# Nanobody variants against a NUDIX domain-containing protein

The target is a NUDIX domain-containing protein from an Armatimonadota bacterium.

Target sequence: MFNQPIPAVGAIIIKDRHILLIKRGAEPSYGKWSVPGGHIELGETIENALKREVLEETGLVVEISHLAGVYDLIARDGENIEHHYVIIEFLAEAVSGKLRAGTDALECRWVPLAEIANWDVTTTVIACLRENNLI

Starting nanobody, numbered sequentially along the chain: QVQLQESGGGLVQPGGSLRLSCAASGTISKFNLAGWYRQAPGKERELVASIGGDRGTKYAESVEGRFTISRDNVKNTLYLQMNSLKPEDTAMYYCRDRIDSSWGQGTQVTVSS

Predicted structure:
């Protein structure tokens, strides 16, 4: 049982008007599309956590451009809180590597920004994209 | 589809100033994620300055305090104000719309030694 919020990072990676999405292989939001990311580990800087998670999940090396926003993800089961994350999202650019789905992601896909509404994308990612005028 | 055209380069003495402009045409760019890059002969192209819409600006250490990136959403133009120019700033300068992944053709900046 968690009794405290968990810090996490996510990367908004854009190339040729496409955003890189991963299909989540774990709760919360199993089977939904999100951005590469994950937990910040003890002793790890935010930026190193982002670079590590992107590399592990997608095979890509990224350069971090700008902070995109900070979001709450609170998943409830009735009155119980099952998950509580504070997610720090960054705008980032792929600089090297070959795209591949890591062991923790079901799929990786470049999705046209114009078509994002056709994909079952997590609400925090959608909010972030709107706040940055990307959709 | 975004087409970018840089201007404002030229020959300048050390300590001088130049203002580069990047005009967008075709599909209108708002420069919500954009940057200026430079490439000196024999070197890799490097990011000089970046703008992330309302999220702020970032600069390479070598130019911080001397260069200022900005944008004009009405004119669809990205700017680079370059002050206190040094010979090591000599390079071809390129603007980039980082959402569209589009590059301009470049404008030469030469700082005479």
């Amino acid at each position: 049982m968690f009794n405290q919020p968990i810090p996490a990072v996510g990367a908004i990676i854009i190339k040729d008007r496409h955003i890189l999405l991963i299909k989540r292989g774990a709760e919360p939001s199993y089977g939904k599309w999100s951005v590469p990311g994950g937990h910040i580990e003890l002793g790890e800087t935010i930026e190193n956590a982002l670079k590590r998670e992107v590399l592990e999940e997608t095979g890509l090396v990224v350069e971090i451009s700008h902070l995109a926003g900070v979001y709450d993800l609170i998943a409830r089961d009735g009155e119980n809180i099952e998950h509580h994350y504070v997610i720090i999202e960054f705008l980032a650019e792929a600089v090297s590597g070959k795209l591949r789905a890591g062991t923790d992601a079901l799929e990786c896909r470049w999705v046209p920004l114009a078509e994002i509404a056709n994909w079952d994308v997590t609400t925090t990612v959608i909010a972030c994209l709107r706040e940055n005028n990307l959709i | 589809q975004v087409q970018l055209q840089e201007s404002g380069g030229g020959l300048v003495q050390p300590g001088g100033s130049l203002r580069l402009s990047c005009a967008a045409s075709g599909t209108i760019s708002k420069f919500n994620l954009a940057g200026w890059y430079r490439q000196a002969p024999g070197k890799e192209r490097e990011l000089v300055a970046s703008i992330g819409g309302d999220r702020g600006t970032k600069y390479a250490e070598s130019v911080e305090g001397r260069f200022t990136i900005s944008r004009d959403n009405v004119k669809n133009t990205l700017y680079l104000q370059m002050n206190s120019l040094k010979p090591e700033d000599t390079a071809m300068y390129y603007c980039r719309d980082r959402i569209d992944s589009s590059w301009g053709q470049g404008t030469q900046v030469t700082v005479s030694s």

All structures and binding effects described here are computed, not measured.

## 1. G52R/T57H

In the binder's CDR2, Gly52 makes a backbone hydrogen bond to His66 on a target strand, and Thr57 grazes the same histidine. Predicted affinity decreases sharply, and no reliable complex emerges. A long, charged arginine may fit poorly against His66, although the two substitutions cannot be separated.

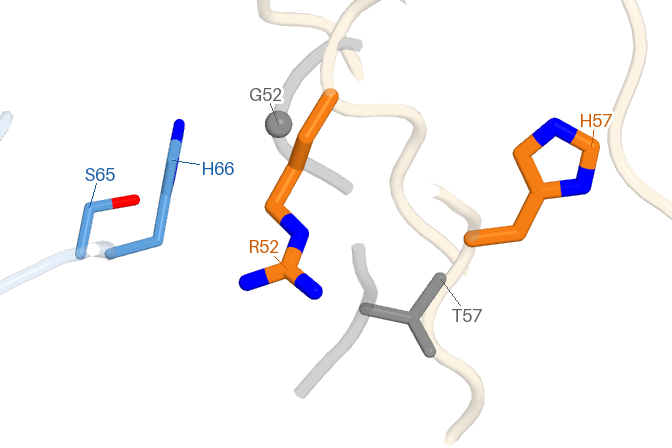
G52R/T57H near Ser65 and His66, with old side chains gray, new ones orange and target residues blue. Only one of the repeated predictions is pictured each time, with dashes for its possible hydrogen bonds; the text counts only contacts that most of the models share.

## 2. S50G/I51V/I99V

Ser50 hydrogen-bonds to target His66, which Ile51 only brushes. In CDR3, Ile99 packs against target Ile14, Arg17 and Leu134 and pairs backbones with Arg17. The variant is a poorer predicted binder.

Val99 keeps only the Arg17 contacts, and Gly50 cannot make the serine's bond. Binder Arg55 and Lys58 also lose hydrogen bonds, while Ser101 gains one to target Asp16. A loosened CDR2 is a plausible cause.

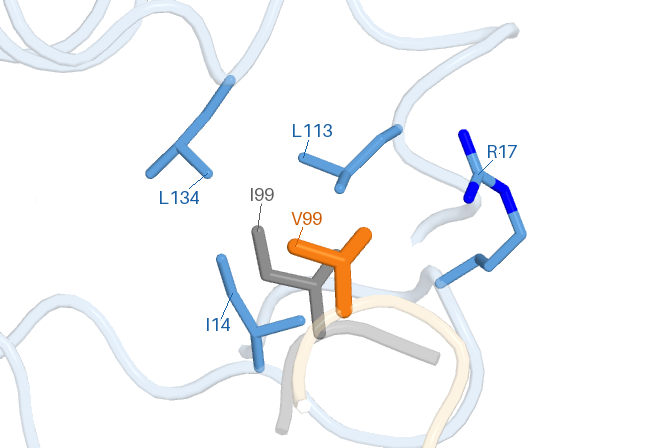
I99V with target Ile14, Arg17, Leu113 and Leu134.

## 3. S50M/R55H/S101D

Ser50 bonds to target His66, Arg55 to Asn132 and the Ala68 backbone, and Ser101 to the Asp16 backbone. Predicted binding is much weaker, and the binding mode is uncertain. Methionine lacks serine's hydroxyl, histidine lacks arginine's reach, and the new aspartate could repel target Asp16.

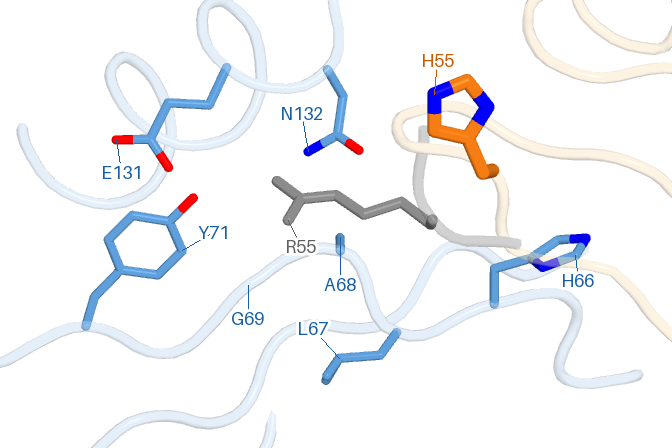
R55H with target His66, Ala68, Glu131 and Asn132.

## 4. S50L/G52R

Ser50 and Gly52 both hydrogen-bond to target His66. Replacing them is predicted to be very harmful, leaving no dependable pose. Two larger side chains may crowd the histidine, and leucine offers it no polar group.

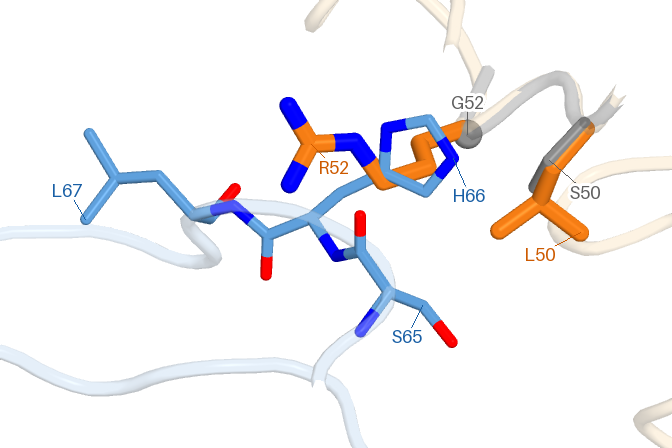
S50L/G52R with target Ser65, His66 and Leu67.

## 5. L33W/G52I/G56A

Leu33 in CDR1 packs against target Leu91, Gly52 bonds to His66 through its backbone, and Gly56 lies at the edge of that histidine. Predicted affinity increases, and this variant becomes the working design.

Trp33 spreads across target Ile14, Ser65, Leu91, Ala92 and Glu93 and hydrogen-bonds to Ser65. Ile52 packs against His66, Leu91 and Asn132, while Ala56 remains peripheral. Fuller coverage of the target's strands probably explains the gain, though no substitution is isolated. Position 52 evidently has room for a nonpolar side chain.

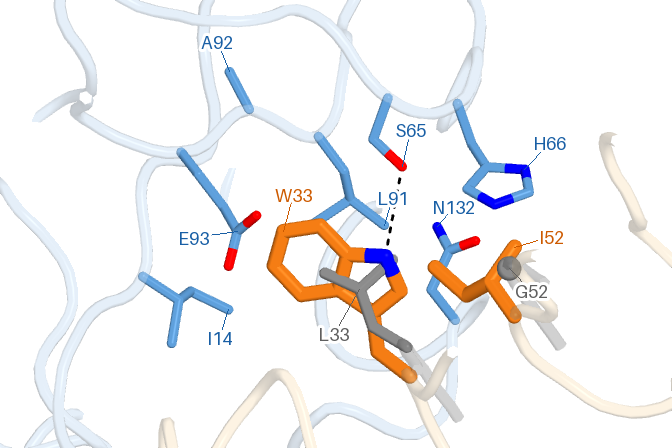
L33W/G52I with target Ile14, Ser65, His66, Leu91, Glu93 and Asn132.

## 6. N32I/S50G/I99R

Asn32 in CDR1 bonds to the backbone of target Asn133, Ser50 bonds to His66, and Ile99 sits against Arg17 and Leu134. The variant is far inferior by the score and has no credible docked structure. Two side-chain hydrogen bonds are removed, and Arg99 could bring a like charge near target Arg17.

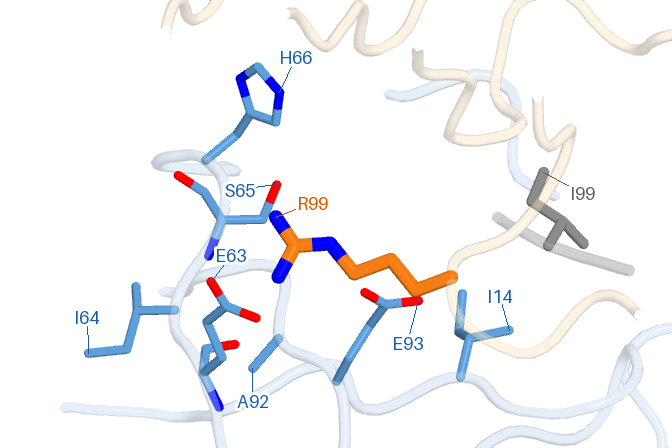
I99R with target Ile14, Glu63, Ser65 and Glu93.

## 7. N32I/I99Y/S101H

Asn32 and Ser101 bond to the backbones of target Asn133 and Asp16, respectively, while Ile99 contacts Arg17 and Leu134. Predicted affinity decreases greatly.

Tyr99 adds packing on target Ile14 and Leu113 and a bond to the Leu134 backbone. However, Ile32 and His101 make only glancing contact, and binder Trp33 and Lys58 lose packing on Ile14 and His66, respectively. These scattered losses may outweigh the tyrosine's extra contacts.

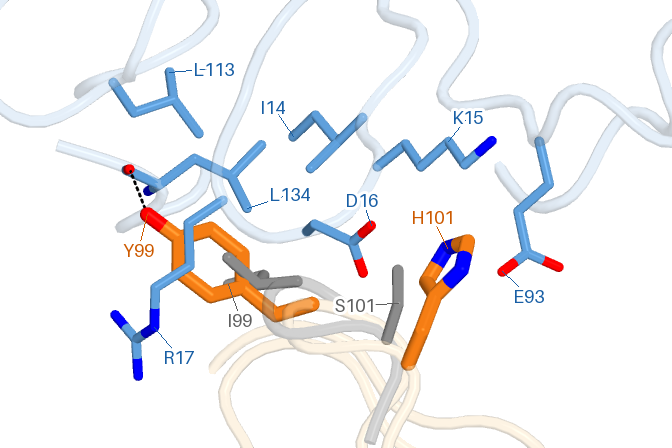
I99Y/S101H with target Ile14, Asp16, Arg17, Leu113 and Leu134.

## 8. N32L/I52N/D100G

Asn32 bonds to the target's Asn133 backbone, Ile52 packs against His66, Leu91 and Asn132, and Asp100 rests on Arg17. The result is a much poorer predicted binder whose placement is unresolved. Polar asparagine probably suits the Leu91 surface less well than isoleucine, and Gly100 removes a negative charge beside target Arg17.

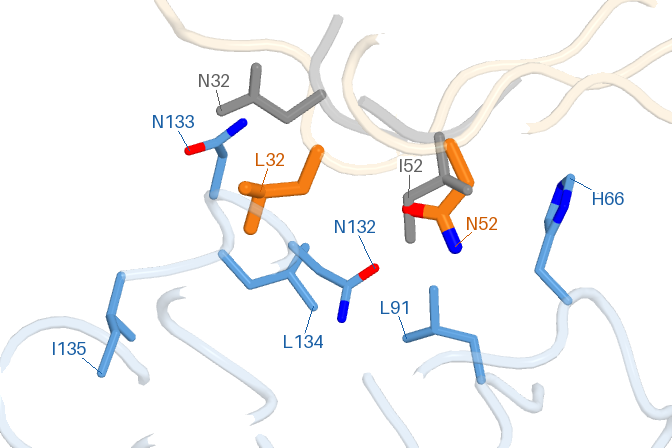
N32L/I52N with target His66, Leu91, Asn132 and Asn133.

## 9. G53S/I99V

Gly53 in CDR2 has no persistent target contact, whereas Ile99 packs against target Arg17 and Leu134. Predicted binding is stronger, so both substitutions enter the working design.

Ser53 hydrogen-bonds to Asn133 in a target loop, and binder Arg55 gains packing on the helical Asn132. Val99 keeps its packing and backbone bond with Arg17 but loses Leu134, and binder Trp33 loses Ile14. The new CDR2 contacts are the likelier source of the gain. I99V also appears in variant 2, so valine may simply be tolerated.

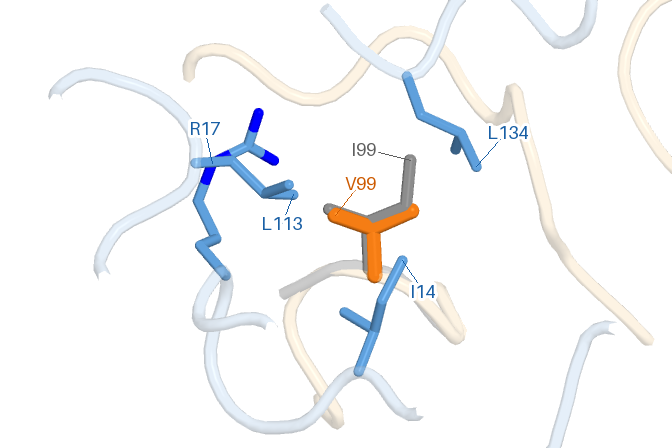
I99V with target Ile14, Arg17, Leu113 and Leu134.

## 10. R55F/K58T/V99P

Arg55 bonds to the backbone of target Glu131 and packs on Asn132. Lys58 bonds to the Ser65 backbone and packs on His66, and Val99 pairs backbones with Arg17. The combination is predicted to be severely harmful and yields no trustworthy pose.

All three bonds are at risk: phenylalanine has no side-chain donor, threonine is short, and proline lacks a backbone NH.

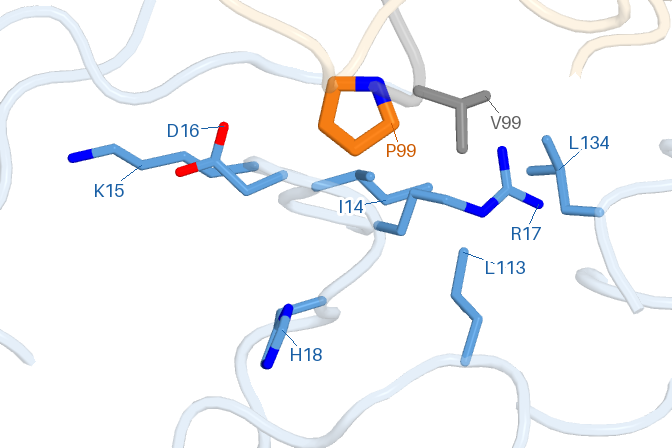
V99P with target Ile14, Asp16, Arg17 and Leu134.

## 11. S50P/I51G/R98N

Ser50 bonds to target His66, with Ile51 just in reach of it. Arg98 in CDR3 bonds to Ser65 and forms a salt bridge with Glu93. Predicted affinity decreases steeply, and the complex is poorly defined. Neutral asparagine cannot keep the salt bridge, and adjacent proline and glycine may distort the start of CDR2.

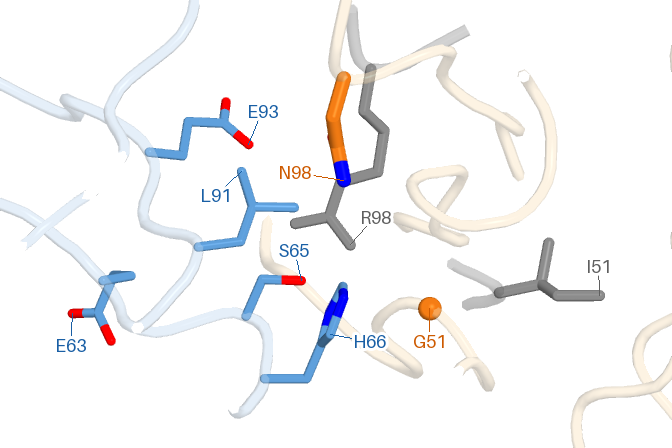
I51G/R98N with target Glu63, Ser65, His66 and Glu93.

## 12. S50N/R55L/T57Y

Ser50 bonds to target His66, Thr57 skims it, and Arg55 engages Glu131 and Asn132 in a target helix. Predicted binding is far weaker.

Asn50 preserves the His66 bond and adds packing, while Tyr57 stays marginal. Leu55 makes no hydrogen bond and scarcely reaches the helix, making the loss of arginine a likely contributor. Binder Ile28 and Ser101 also lose packing on target Arg17 and Asp16, respectively, although Trp33 regains Ile14.

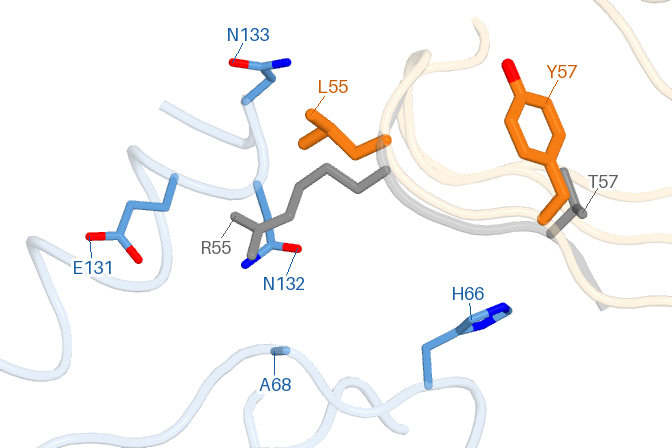
R55L/T57Y with target His66, Ala68, Glu131 and Asn132.

## 13. W33S/D100Y

Trp33 covers target Ser65, Leu91, Ala92 and Glu93, and Asp100 forms a salt bridge with Arg17. By the score this variant is greatly inferior, with no settled binding orientation. Serine is probably too small to replace the indole ring, and tyrosine gives up the charge pairing.

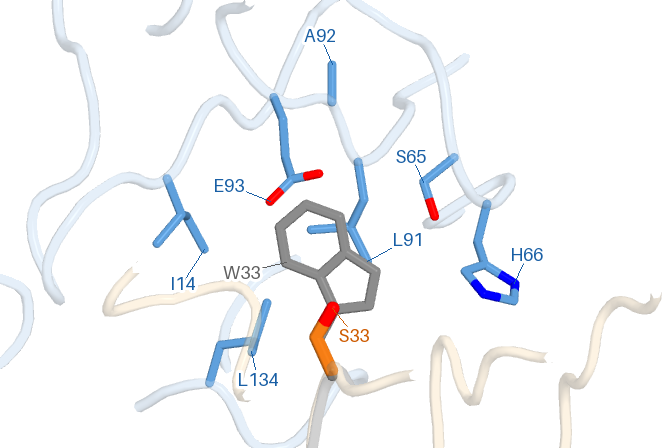
W33S with target Ser65, Leu91, Ala92 and Glu93.

## 14. S29F/W33R/R98F

Ser29 in CDR1 makes no lasting target contact, while Trp33 and Arg98 both engage target Ser65 and Glu93. A large decrease in predicted affinity follows, and the model finds no convincing complex. The aromatic and basic side chains may not be interchangeable: Arg33 offers less nonpolar surface to target Leu91, and Phe98 cannot form a salt bridge.

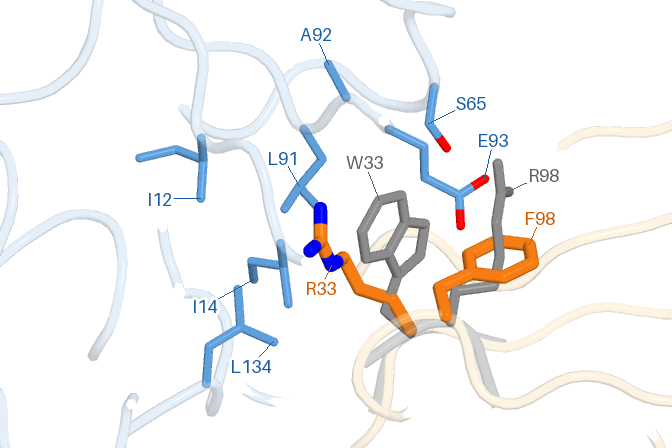
W33R/R98F with target Ile14, Ser65, Leu91 and Glu93.

## 15. I28G/N32V/S53L

Ile28 in CDR1 packs against target Arg17, and Asn32 and Ser53 both hydrogen-bond to Asn133. The variant is a better predicted binder and replaces the working design.

Val32 packs against target Asn133, and Leu53 against Asn132 and Asn133, while Gly28 nearly loses Arg17. Binder Arg55 gains a bond to the Leu67 backbone and Val99 gains packing on Leu134, whereas Ile52 and Arg55 stop packing on Asn132. Nonpolar packing appears able to replace the two hydrogen bonds. Losing Asn32's bond is therefore unlikely to explain variants 6 to 8 by itself.

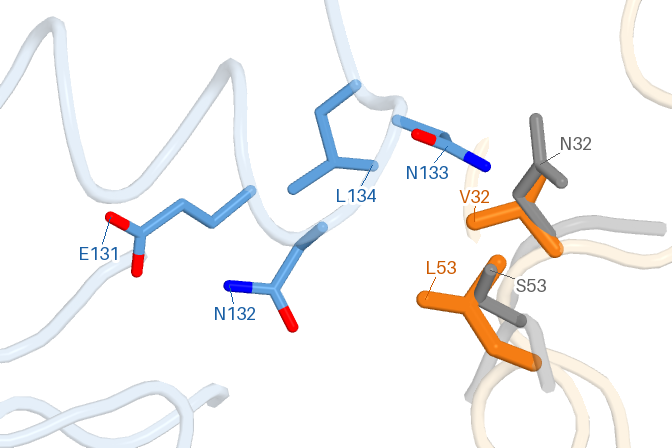
N32V/S53L with target Glu131, Asn132, Asn133 and Leu134.

## Final design and target preferences

The best design is variant 15, which carries I28G/N32V/L33W/G52I/G53L/G56A/I99V. It is a far better predicted binder than the start, and its interface is modelled with confidence.

Final sequence: QVQLQESGGGLVQPGGSLRLSCAASGTGSKFVWAGWYRQAPGKERELVASIILDRATKYAESVEGRFTISRDNVKNTLYLQMNSLKPEDTAMYYCRDRVDSSWGQGTQVTVSS

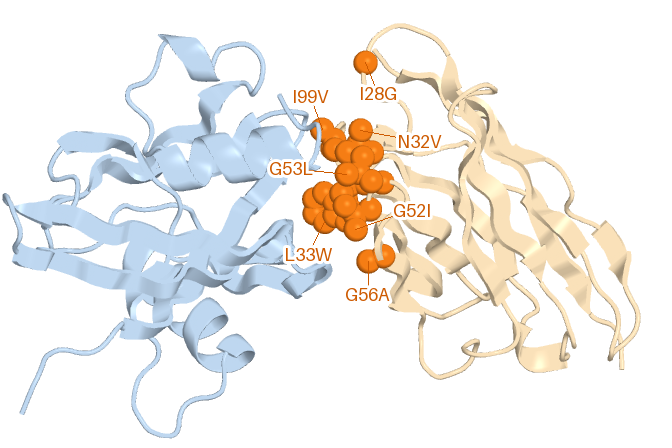
The final complex, with the target pale blue, the binder pale orange and side chains that differ from the start as orange spheres.

The predictions favor nonpolar coverage of the target's strands: a large aromatic at binder position 33 over Ser65, Leu91, Ala92 and Glu93, and isoleucine at 52 against His66 and Leu91. They also favor aliphatic side chains beside target Asn132 and Asn133, supplied here by Val32 and Leu53.

Around this packing, the favored designs keep their polar contacts. Binder Ser50 bonds to His66, Arg55 to Asn132 and the Leu67 backbone, and Lys58 to the Ser65 backbone. In CDR3, Arg96 and Arg98 pair with target Glu93, and Arg98 also with Glu63. The target's Asp16–Arg17 loop is matched by valine or isoleucine at 99 with its backbone bond intact, an acidic residue at 100 and a small polar one at 101.

The predictions argue against replacing Ser50, Arg55, Arg98, Asp100 or Ser101. They also disfavor arginine or asparagine at 52, serine or arginine at 33, and proline, arginine or tyrosine at 99. Every variant combines several substitutions, so each positional preference remains an inference.